# Shaping a nanobody against formate dehydrogenase

How can one binder suit both an oily loop and a helical face that mixes charged, polar and aromatic groups? Nonpolar side chains favor burial, while buried polar groups need partners to replace the water they lose. This site on formate dehydrogenase from Gammaproteobacteria poses both demands to our nanobody.

Target sequence: MKVSESSVEHLVKMANQIVANVPAITPEARIENAAAHMKRFWTPVMTAKLKEHASHGAGELSPEAVRAVGLV

Starting nanobody: QVQLVESGGGLVQPGGSLRLSCAASGITDNYLYMGWYRQAPGKQRELVARSYVGGSTEYADSVKGRFTISRDNDKSTVYLQMNSLKPEDTAVYYCNILIFNPSTASYEPSWGQGTQVTVSS

Predicted starting complex, target first:
């Protein structure tokens, strides 16, 4: 995947989309699967950017996306 | 091109066991899970079991405690161990994978041809 040096706004949008779209039966599975997606496909730069953003009050991230980022 | 080949189906008596295999070829490291679905005559295809790479394992309520999904270490083959089989488990069983499409933020399935499981006296 070639979403490198993306703006934090793009990363927020992607994280919210991943949580919304990842297949899962339960909310816990959805959070776990979204986190697994980011660990597998995002670069350390991408994950560091989003975690830094979330640490400063990530109001644009959905509650489930905040939880998923916390597992990355 | 992704190819999925299911095997291990057959005719079995109620209470019996079968182990299904799904061999995948042509995949890259961009897939997200492998799983099993089934379709009985006149019904829609339904989830049986799936295992997200690095994430959760999920089962349909109707098979919990009786079926177990597993994978080998190279992650190109998935298995479904089916114990305590019932006539209601009669169906064609399909293996699938999901590949993430980053352009659309969507998870896209690829399917095998299916293997018939028949549970009958």
């Amino acid at each position: 995947m070639k979403v490198s040096e993306s703006s934090v706004e793009h990363l927020v949008k992607m994280a919210n989309q991943i949580v919304a779209n990842v297949p899962a039966i339960t909310p816990e599975a959805r959070i776990e699967n979204a986190a697994a997606h980011m660990k597998r496909f995002w670069t350390p730069v991408m994950t560091a950017k989003l975690k830094e953003h979330a640490s400063h009050g990530a109001g644009e991230l959905s509650p489930e996306a905040v939880r998923a980022v916390g597992l990355v | 091109q992704v190819q999925l080949v299911e095997s291990g189906g057959g005719l079995v008596q109620p209470g019996g066991s079968l182990r299904l295999s799904c061999a995948a070829s042509g995949i890259t490291d961009n897939y997200l899970y492998m799983g099993w679905y089934r379709q009985a005559p006149g019904k829609q295809r339904e989830l049986v079991a799936r295992s997200y790479v690095g994430g959760s394992t999920e089962y349909a309520d109707s098979v919990k405690g009786r079926f177990t999904i597993s994978r080998d270490n190279d992650k190109s083959t998935v298995y479904l161990q089916m114990n305590s089989l019932k006539p209601e488990d009669t169906a064609v069983y399909y293996c699938n994978i999901l590949i993430f499409n980053p352009s659309t933020a969507s998870y896209e399935p690829s399917w095998g041809q299916g293997t018939q499981v028949t549970v009958s006296s």

Every structure here is computed, and every shift in binding reflects a model's judgment of the interface rather than a measurement. Numbering runs sequentially along each chain, not by an antibody scheme.

At the start, the binder's CDR1 loop reaches target Arg40 and Phe41, CDR2 spans the helix and the Pro23 to Ile25 loop, and CDR3 meets Asn21 and His37. Each round alters the binder and is compared with the working design, the best so far.

## Round 1: p.Val53Asp

Q: What would you expect from p.Val53Asp in CDR2?

A: Expect stronger binding, probably. Valine only rests against target Arg40, whereas aspartate forms a salt bridge with it. Pairing that positive charge likely explains the gain, and Asp53 enters the working design.

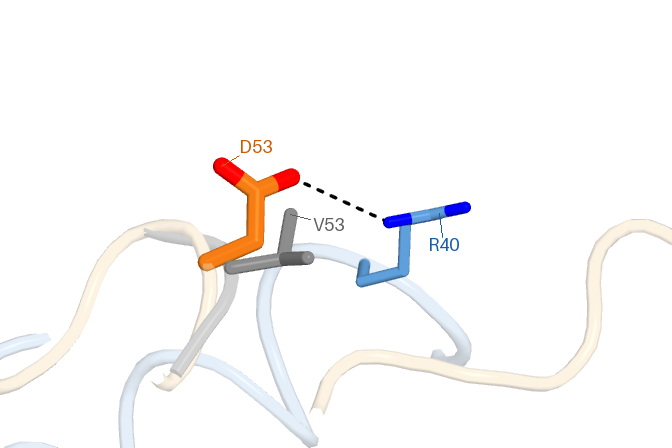
The p.Val53Asp change beside target Arg40, with the old side chain gray, the new one orange and target residues blue. The close-ups each come from a single predicted structure, whose polar contacts are dashed; some don't hold up in repeat predictions, and the text doesn't count them.

## Round 2: p.Phe100Tyr, p.Thr104Asn

Q: Should p.Phe100Tyr and p.Thr104Asn in CDR3 go forward?

A: No; they seem to undermine predicted binding. Either ring at binder position 100 lies against target His37, so the added hydroxyl finds no new partner. Binder Thr104 grazes target Asn21, while asparagine makes no lasting contact. These small differences do not clearly explain the decline.

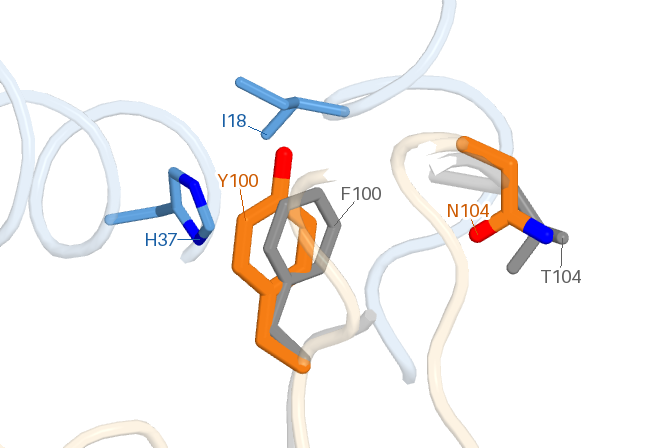
The p.Phe100Tyr and p.Thr104Asn changes, with target Ile18 and His37.

## Round 3: p.Gly55Ala, p.Tyr107Trp

Q: How does the variant with p.Gly55Ala and p.Tyr107Trp fare?

A: It fares better in the prediction, and both changes stay. In CDR3, Trp107 covers target Asn21, Val22, Pro23 and His37 as tyrosine did, but without the hydrogen bond to His37. In CDR2, Ala55 loses glycine's faint touch on the helix. Binder Ser106 gains contact with target Asn21, while binder Leu32 and Tyr52 shed contacts. The broader indole may suit this patch, though neither change is tested alone.

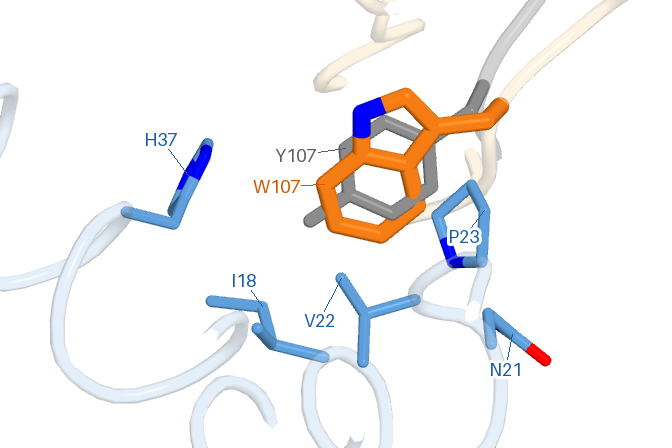
The p.Tyr107Trp change among target Ile18, Asn21, Val22, Pro23 and His37.

## Round 4: p.Tyr31Trp, p.Phe100Tyr

Q: What happens if we apply p.Tyr31Trp and p.Phe100Tyr?

A: Expect much weaker binding, with no reliable placement on the target. In the working design, Tyr31 in CDR1 leans on target Arg40, and Phe100 on target Ile18 and His37. Extra bulk might crowd either spot, but we cannot tell which.

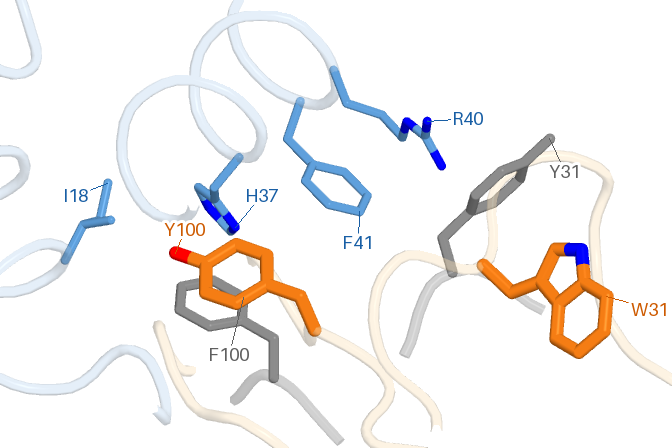
The p.Phe100Tyr and p.Tyr31Trp changes near target Ile18, His37, Arg40 and Phe41.

## Round 5: p.Asp29Phe, p.Asp53Ala, p.Ala55Gly, p.Ser106Lys

Q: Should these four changes be adopted?

A: No; predicted binding falls sharply, and the docking is uncertain. Beforehand, binder Asp29 only brushes target Phe41, Ser106 meets target Asn21, and neither Ala55 nor, by now, Asp53 holds a steady contact. Removing two acids and adding a lysine may be unfavorable near target Arg40, but the contacts leave this unresolved.

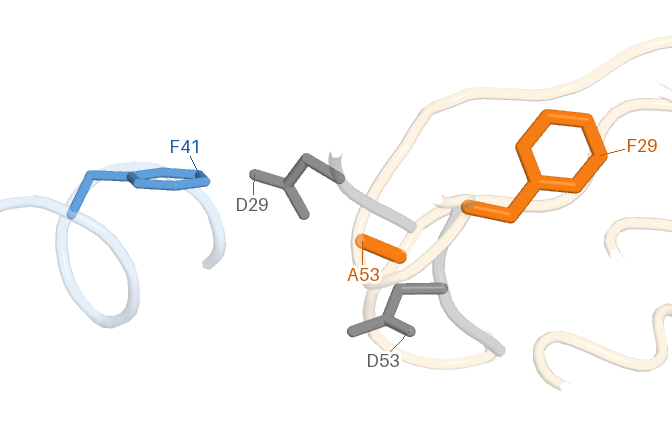
The p.Asp53Ala and p.Asp29Phe changes overlaid on the working design's pose, with target Phe41.

## Round 6: p.Asp29Ile, p.Tyr31Asp, p.Tyr59Val, p.Phe100Leu

Q: How does this set compare with the working design?

A: It is predicted to fare far worse, with no dependable binding geometry. Three binder rings disappear: Tyr31 from target Arg40, Phe100 from Ile18 and His37, and Tyr59 from the edge of Ile25. Position 29, near target Phe41, also loses its charge. Lost packing surface is one plausible cause.

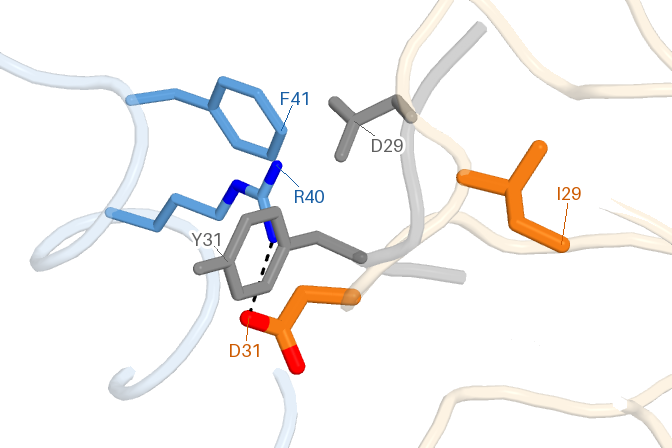
The p.Tyr31Asp and p.Asp29Ile changes beside target Arg40 and Phe41.

## Round 7: p.Arg50Ile, p.Glu58Ile

Q: What would you expect from p.Arg50Ile and p.Glu58Ile in CDR2?

A: Expect a steep drop in binding; the model cannot place this variant confidently. Binder Arg50 lies against target Pro23, while Glu58 contacts target Ala24 and Ile25 and hydrogen-bonds to the Ile25 backbone. Isoleucine's side chain cannot make that bond. Even an oily loop has polar backbone groups to satisfy.

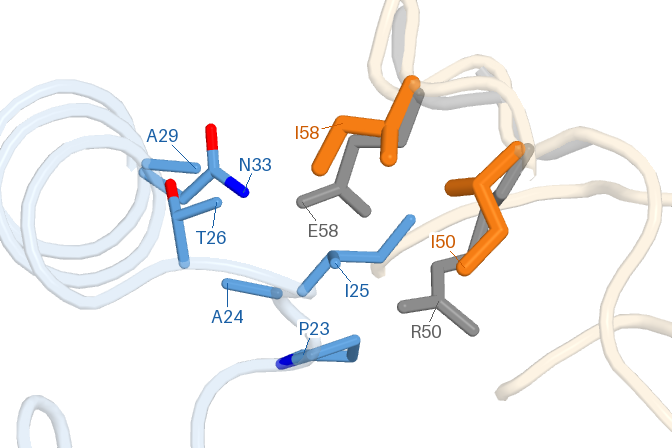
The p.Glu58Ile and p.Arg50Ile changes overlaid on the working design's pose, with target Pro23 through Thr26, Ala29 and Asn33.

## Round 8: p.Arg50Tyr, p.Trp107Met

Q: Do p.Arg50Tyr and p.Trp107Met belong in the design?

A: No; they seem to undermine modelled binding severely, leaving no trustworthy pose. Both original residues touch target Pro23, and Trp107 also covers target Asn21, Val22 and His37. Flexible methionine may replace that flat surface poorly, and tyrosine may not fit where arginine bends.

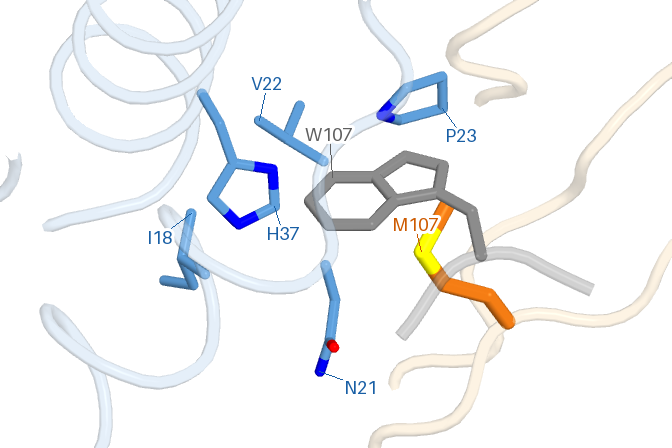
The p.Trp107Met change overlaid on the working design's pose, with target Ile18, Asn21, Val22, Pro23 and His37.

## Round 9: p.Tyr31Arg, p.Arg50Glu, p.Tyr59His, p.Thr104Tyr

Q: How does the binder fare with these four changes?

A: Far worse, by prediction, and its position is unresolved. Arginine at binder position 31 could repel target Arg40, where tyrosine rested, and position 50 reverses charge beside target Pro23. Binder Tyr59 and Thr104 only skim target Ile25 and Asn21, respectively, so they have less contact to lose.

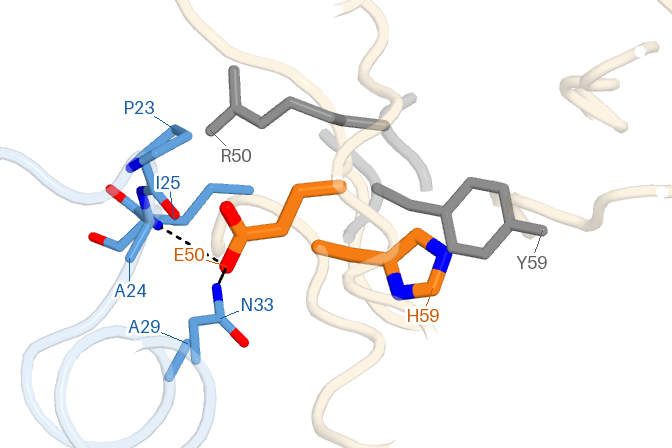
The p.Arg50Glu and p.Tyr59His changes near target Pro23, Ala24, Ile25, Ala29 and Asn33.

## Round 10: p.Asp29Ser, p.Tyr31Arg, p.Tyr33Phe, p.Leu98Ile

Q: What would you expect from this combination?

A: Much weaker binding is likely, and no convincing complex emerges. Binder Tyr33 contacts target Val22 and Pro23 and hydrogen-bonds to target Asn33, which phenylalanine's ring cannot do. Binder Leu98 changes shape against Pro23. Arg31 again risks repelling target Arg40, now with nearby Asp29 neutralized. No single cause stands out.

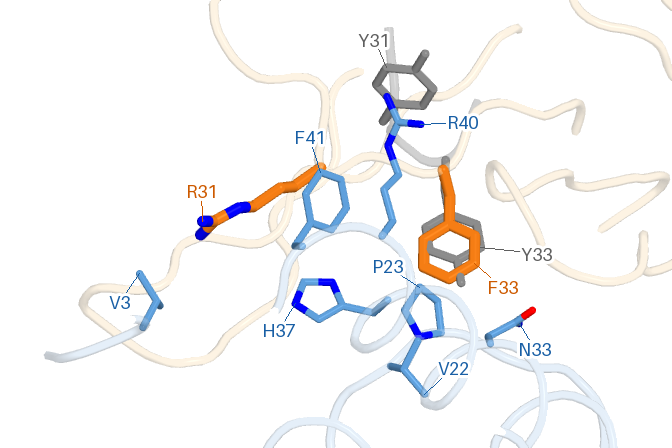
The p.Tyr33Phe and p.Tyr31Arg changes, with target Val22, Pro23, Asn33, His37, Arg40 and Phe41.

## Round 11: p.Asp29Pro, p.Tyr33Arg, p.Tyr59Arg, p.Ser106Lys

Q: Should we keep this group of changes?

A: No; computed binding deteriorates greatly, without a credible pose. Positive charges replace binder Tyr33 at target Val22, Pro23 and Asn33, Tyr59 near target Ile25, and Ser106 at target Asn21. None of those partners offers a countercharge, and proline may also distort CDR1.

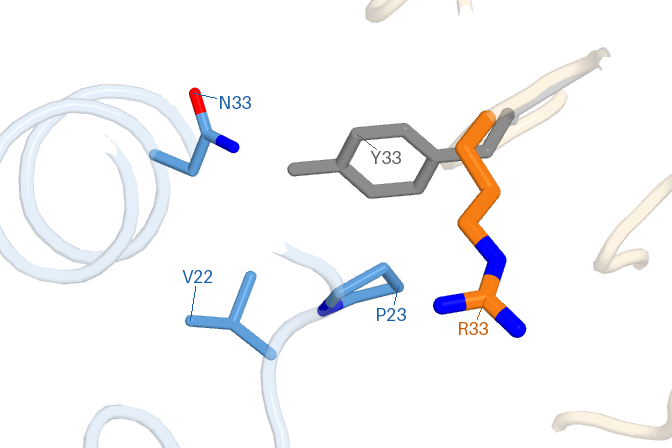
The p.Tyr33Arg change overlaid on the working design's pose, with target Val22, Pro23 and Asn33.

## Round 12: p.Phe100Leu, p.Ser106Leu

Q: How do p.Phe100Leu and p.Ser106Leu fare?

A: They fare far worse in the model, which finds no secure placement. Binder position 100 loses its ring against target Ile18 and His37, and a greasy side chain replaces Ser106 beside polar target Asn21. Either could be a poor match.

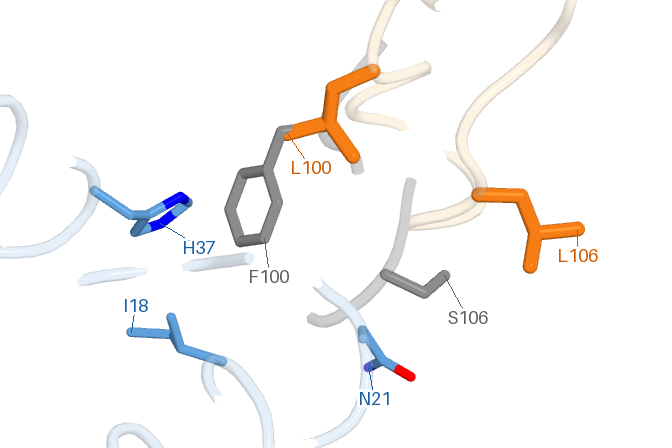
The p.Phe100Leu and p.Ser106Leu changes near target Ile18, Asn21 and His37.

## Round 13: p.Tyr31Asn, p.Asp53Glu

Q: What would you expect from p.Tyr31Asn and p.Asp53Glu?

A: Probably stronger binding, so both join the working design. Binder Asn31 trades tyrosine's contact with target Arg40 for a hydrogen bond to His37 and packing on Phe41. Glu53, one carbon longer than aspartate, restores the Arg40 salt bridge. Binder Asn30 now engages target Arg40 and Phe41, and Tyr33 bonds to the Pro23 backbone, although Ser56 loses a bond to target Asn33 and Phe100 leaves Ile18. The smaller residue may make room for the longer one, so they share the credit.

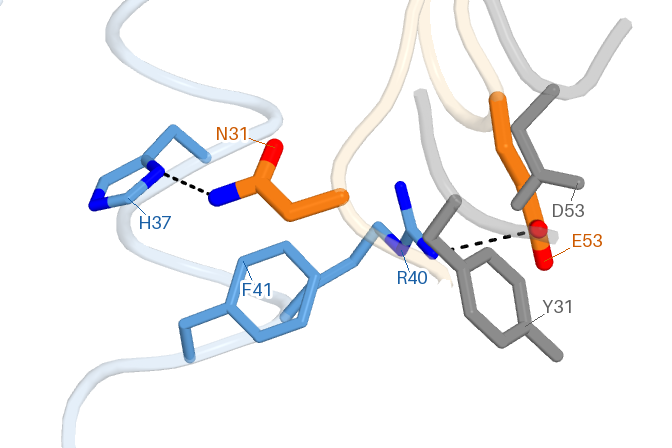
The p.Tyr31Asn and p.Asp53Glu changes with target His37, Arg40 and Phe41.

## Round 14: p.Tyr33Gln, p.Pro109Ser

Q: Should p.Tyr33Gln and p.Pro109Ser be carried forward?

A: No; predicted binding suffers heavily, and the pose is undetermined. Binder Tyr33 had packed against target Val22, Pro23 and Asn33, hydrogen-bonding to the last two. Pro109 has no steady target contact but may brace CDR3. This pair cannot separate lost contacts from a loosened loop.

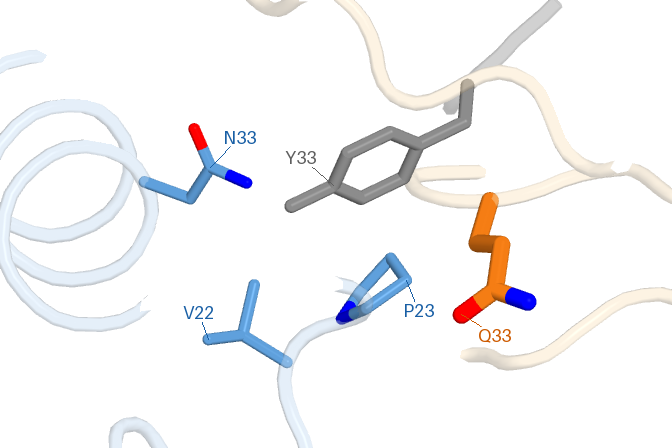
The p.Tyr33Gln change beside target Val22, Pro23 and Asn33.

## Round 15: p.Arg50Ile, p.Phe100Leu

Q: How does the variant with p.Arg50Ile and p.Phe100Leu compare?

A: It is predicted to fare far worse. Binder position 50 shifts from target Pro23 to Ala24 and Ile25, while Leu100 keeps His37 and adds Pro23. Binder Glu58 and Asn101 gain hydrogen bonds to target Thr26 and His37, respectively. However, binder Asn30 releases target Arg40 and Phe41, and Asn31 loses its His37 bond. The new contacts apparently cannot repay that loss in CDR1.

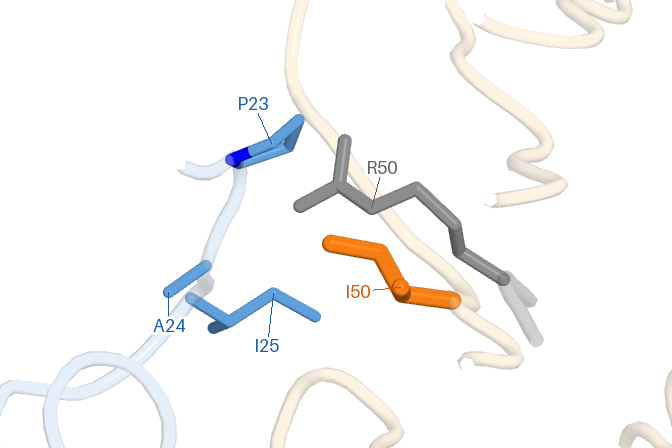
The p.Arg50Ile change near target Pro23, Ala24 and Ile25.

## Round 16: p.Leu32Asn, p.Tyr33Gln, p.Thr57Pro, p.Ser106Lys

Q: What would you expect when these four are applied together?

A: Expect stronger binding, probably; all four are kept. Binder Gln33 retains only the packing on target Pro23, and Lys106 touches target Asn21 more lightly than serine did. Positions 32 and 57 make no steady contact before or after. Binder Glu58 gains a hydrogen bond to target Asn33, perhaps replacing tyrosine's, but the contacts do not fully explain the improvement. Gln33 and Lys106 both appeared in poorer variants, so their accompanying changes evidently matter.

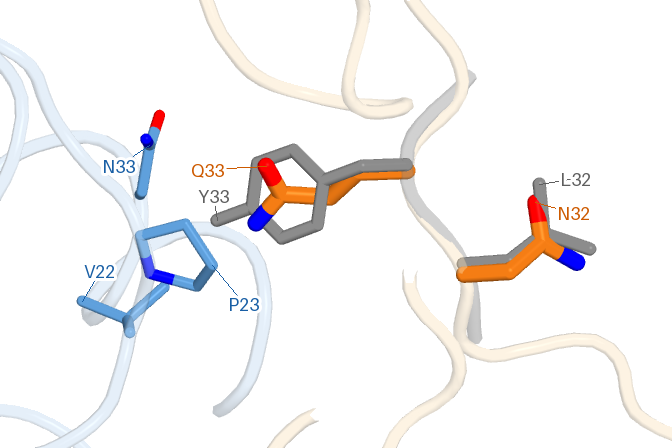
The p.Tyr33Gln and p.Leu32Asn changes near target Val22, Pro23 and Asn33.

## What this target wants

The round 16 design is the best overall, with a confidently modelled interface and far better predicted binding than the start. It carries p.Tyr31Asn, p.Leu32Asn, p.Tyr33Gln, p.Val53Glu, p.Gly55Ala, p.Thr57Pro, p.Ser106Lys and p.Tyr107Trp.

Final nanobody: QVQLVESGGGLVQPGGSLRLSCAASGITDNNNQMGWYRQAPGKQRELVARSYEGASPEYADSVKGRFTISRDNDKSTVYLQMNSLKPEDTAVYYCNILIFNPSTAKWEPSWGQGTQVTVSS

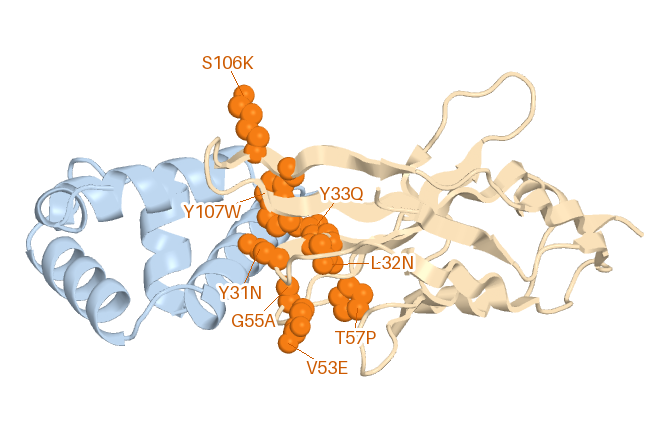
The final complex, with the target pale blue, the binder pale orange and side chains that differ from the start as orange spheres.

Along the target helix, the predictions favor polar partners: an acid at binder position 53 for Arg40, and small amides at 30 and 31 for the patch formed by His37, Arg40 and Phe41. Binder Ser56 hydrogen-bonds to target Glu32, while the rings of Tyr52 and Phe100 rest against target His37.

Around the target loop, they favor close packing: binder Gln33, Arg50, Leu98 and the broad ring of Trp107 surround Pro23, and framework Leu47 meets Ile25. Binder Glu58 links the target's Ile25 backbone and Asn33, while the backbone of binder Ala105 bonds to target Asn21.

The predictions discourage replacing binder Arg50, Glu58 or Phe100, shrinking Trp107, or putting tryptophan or a charge at position 31. Those warnings all come from combined changes, so they mark risks without proving any one residue responsible.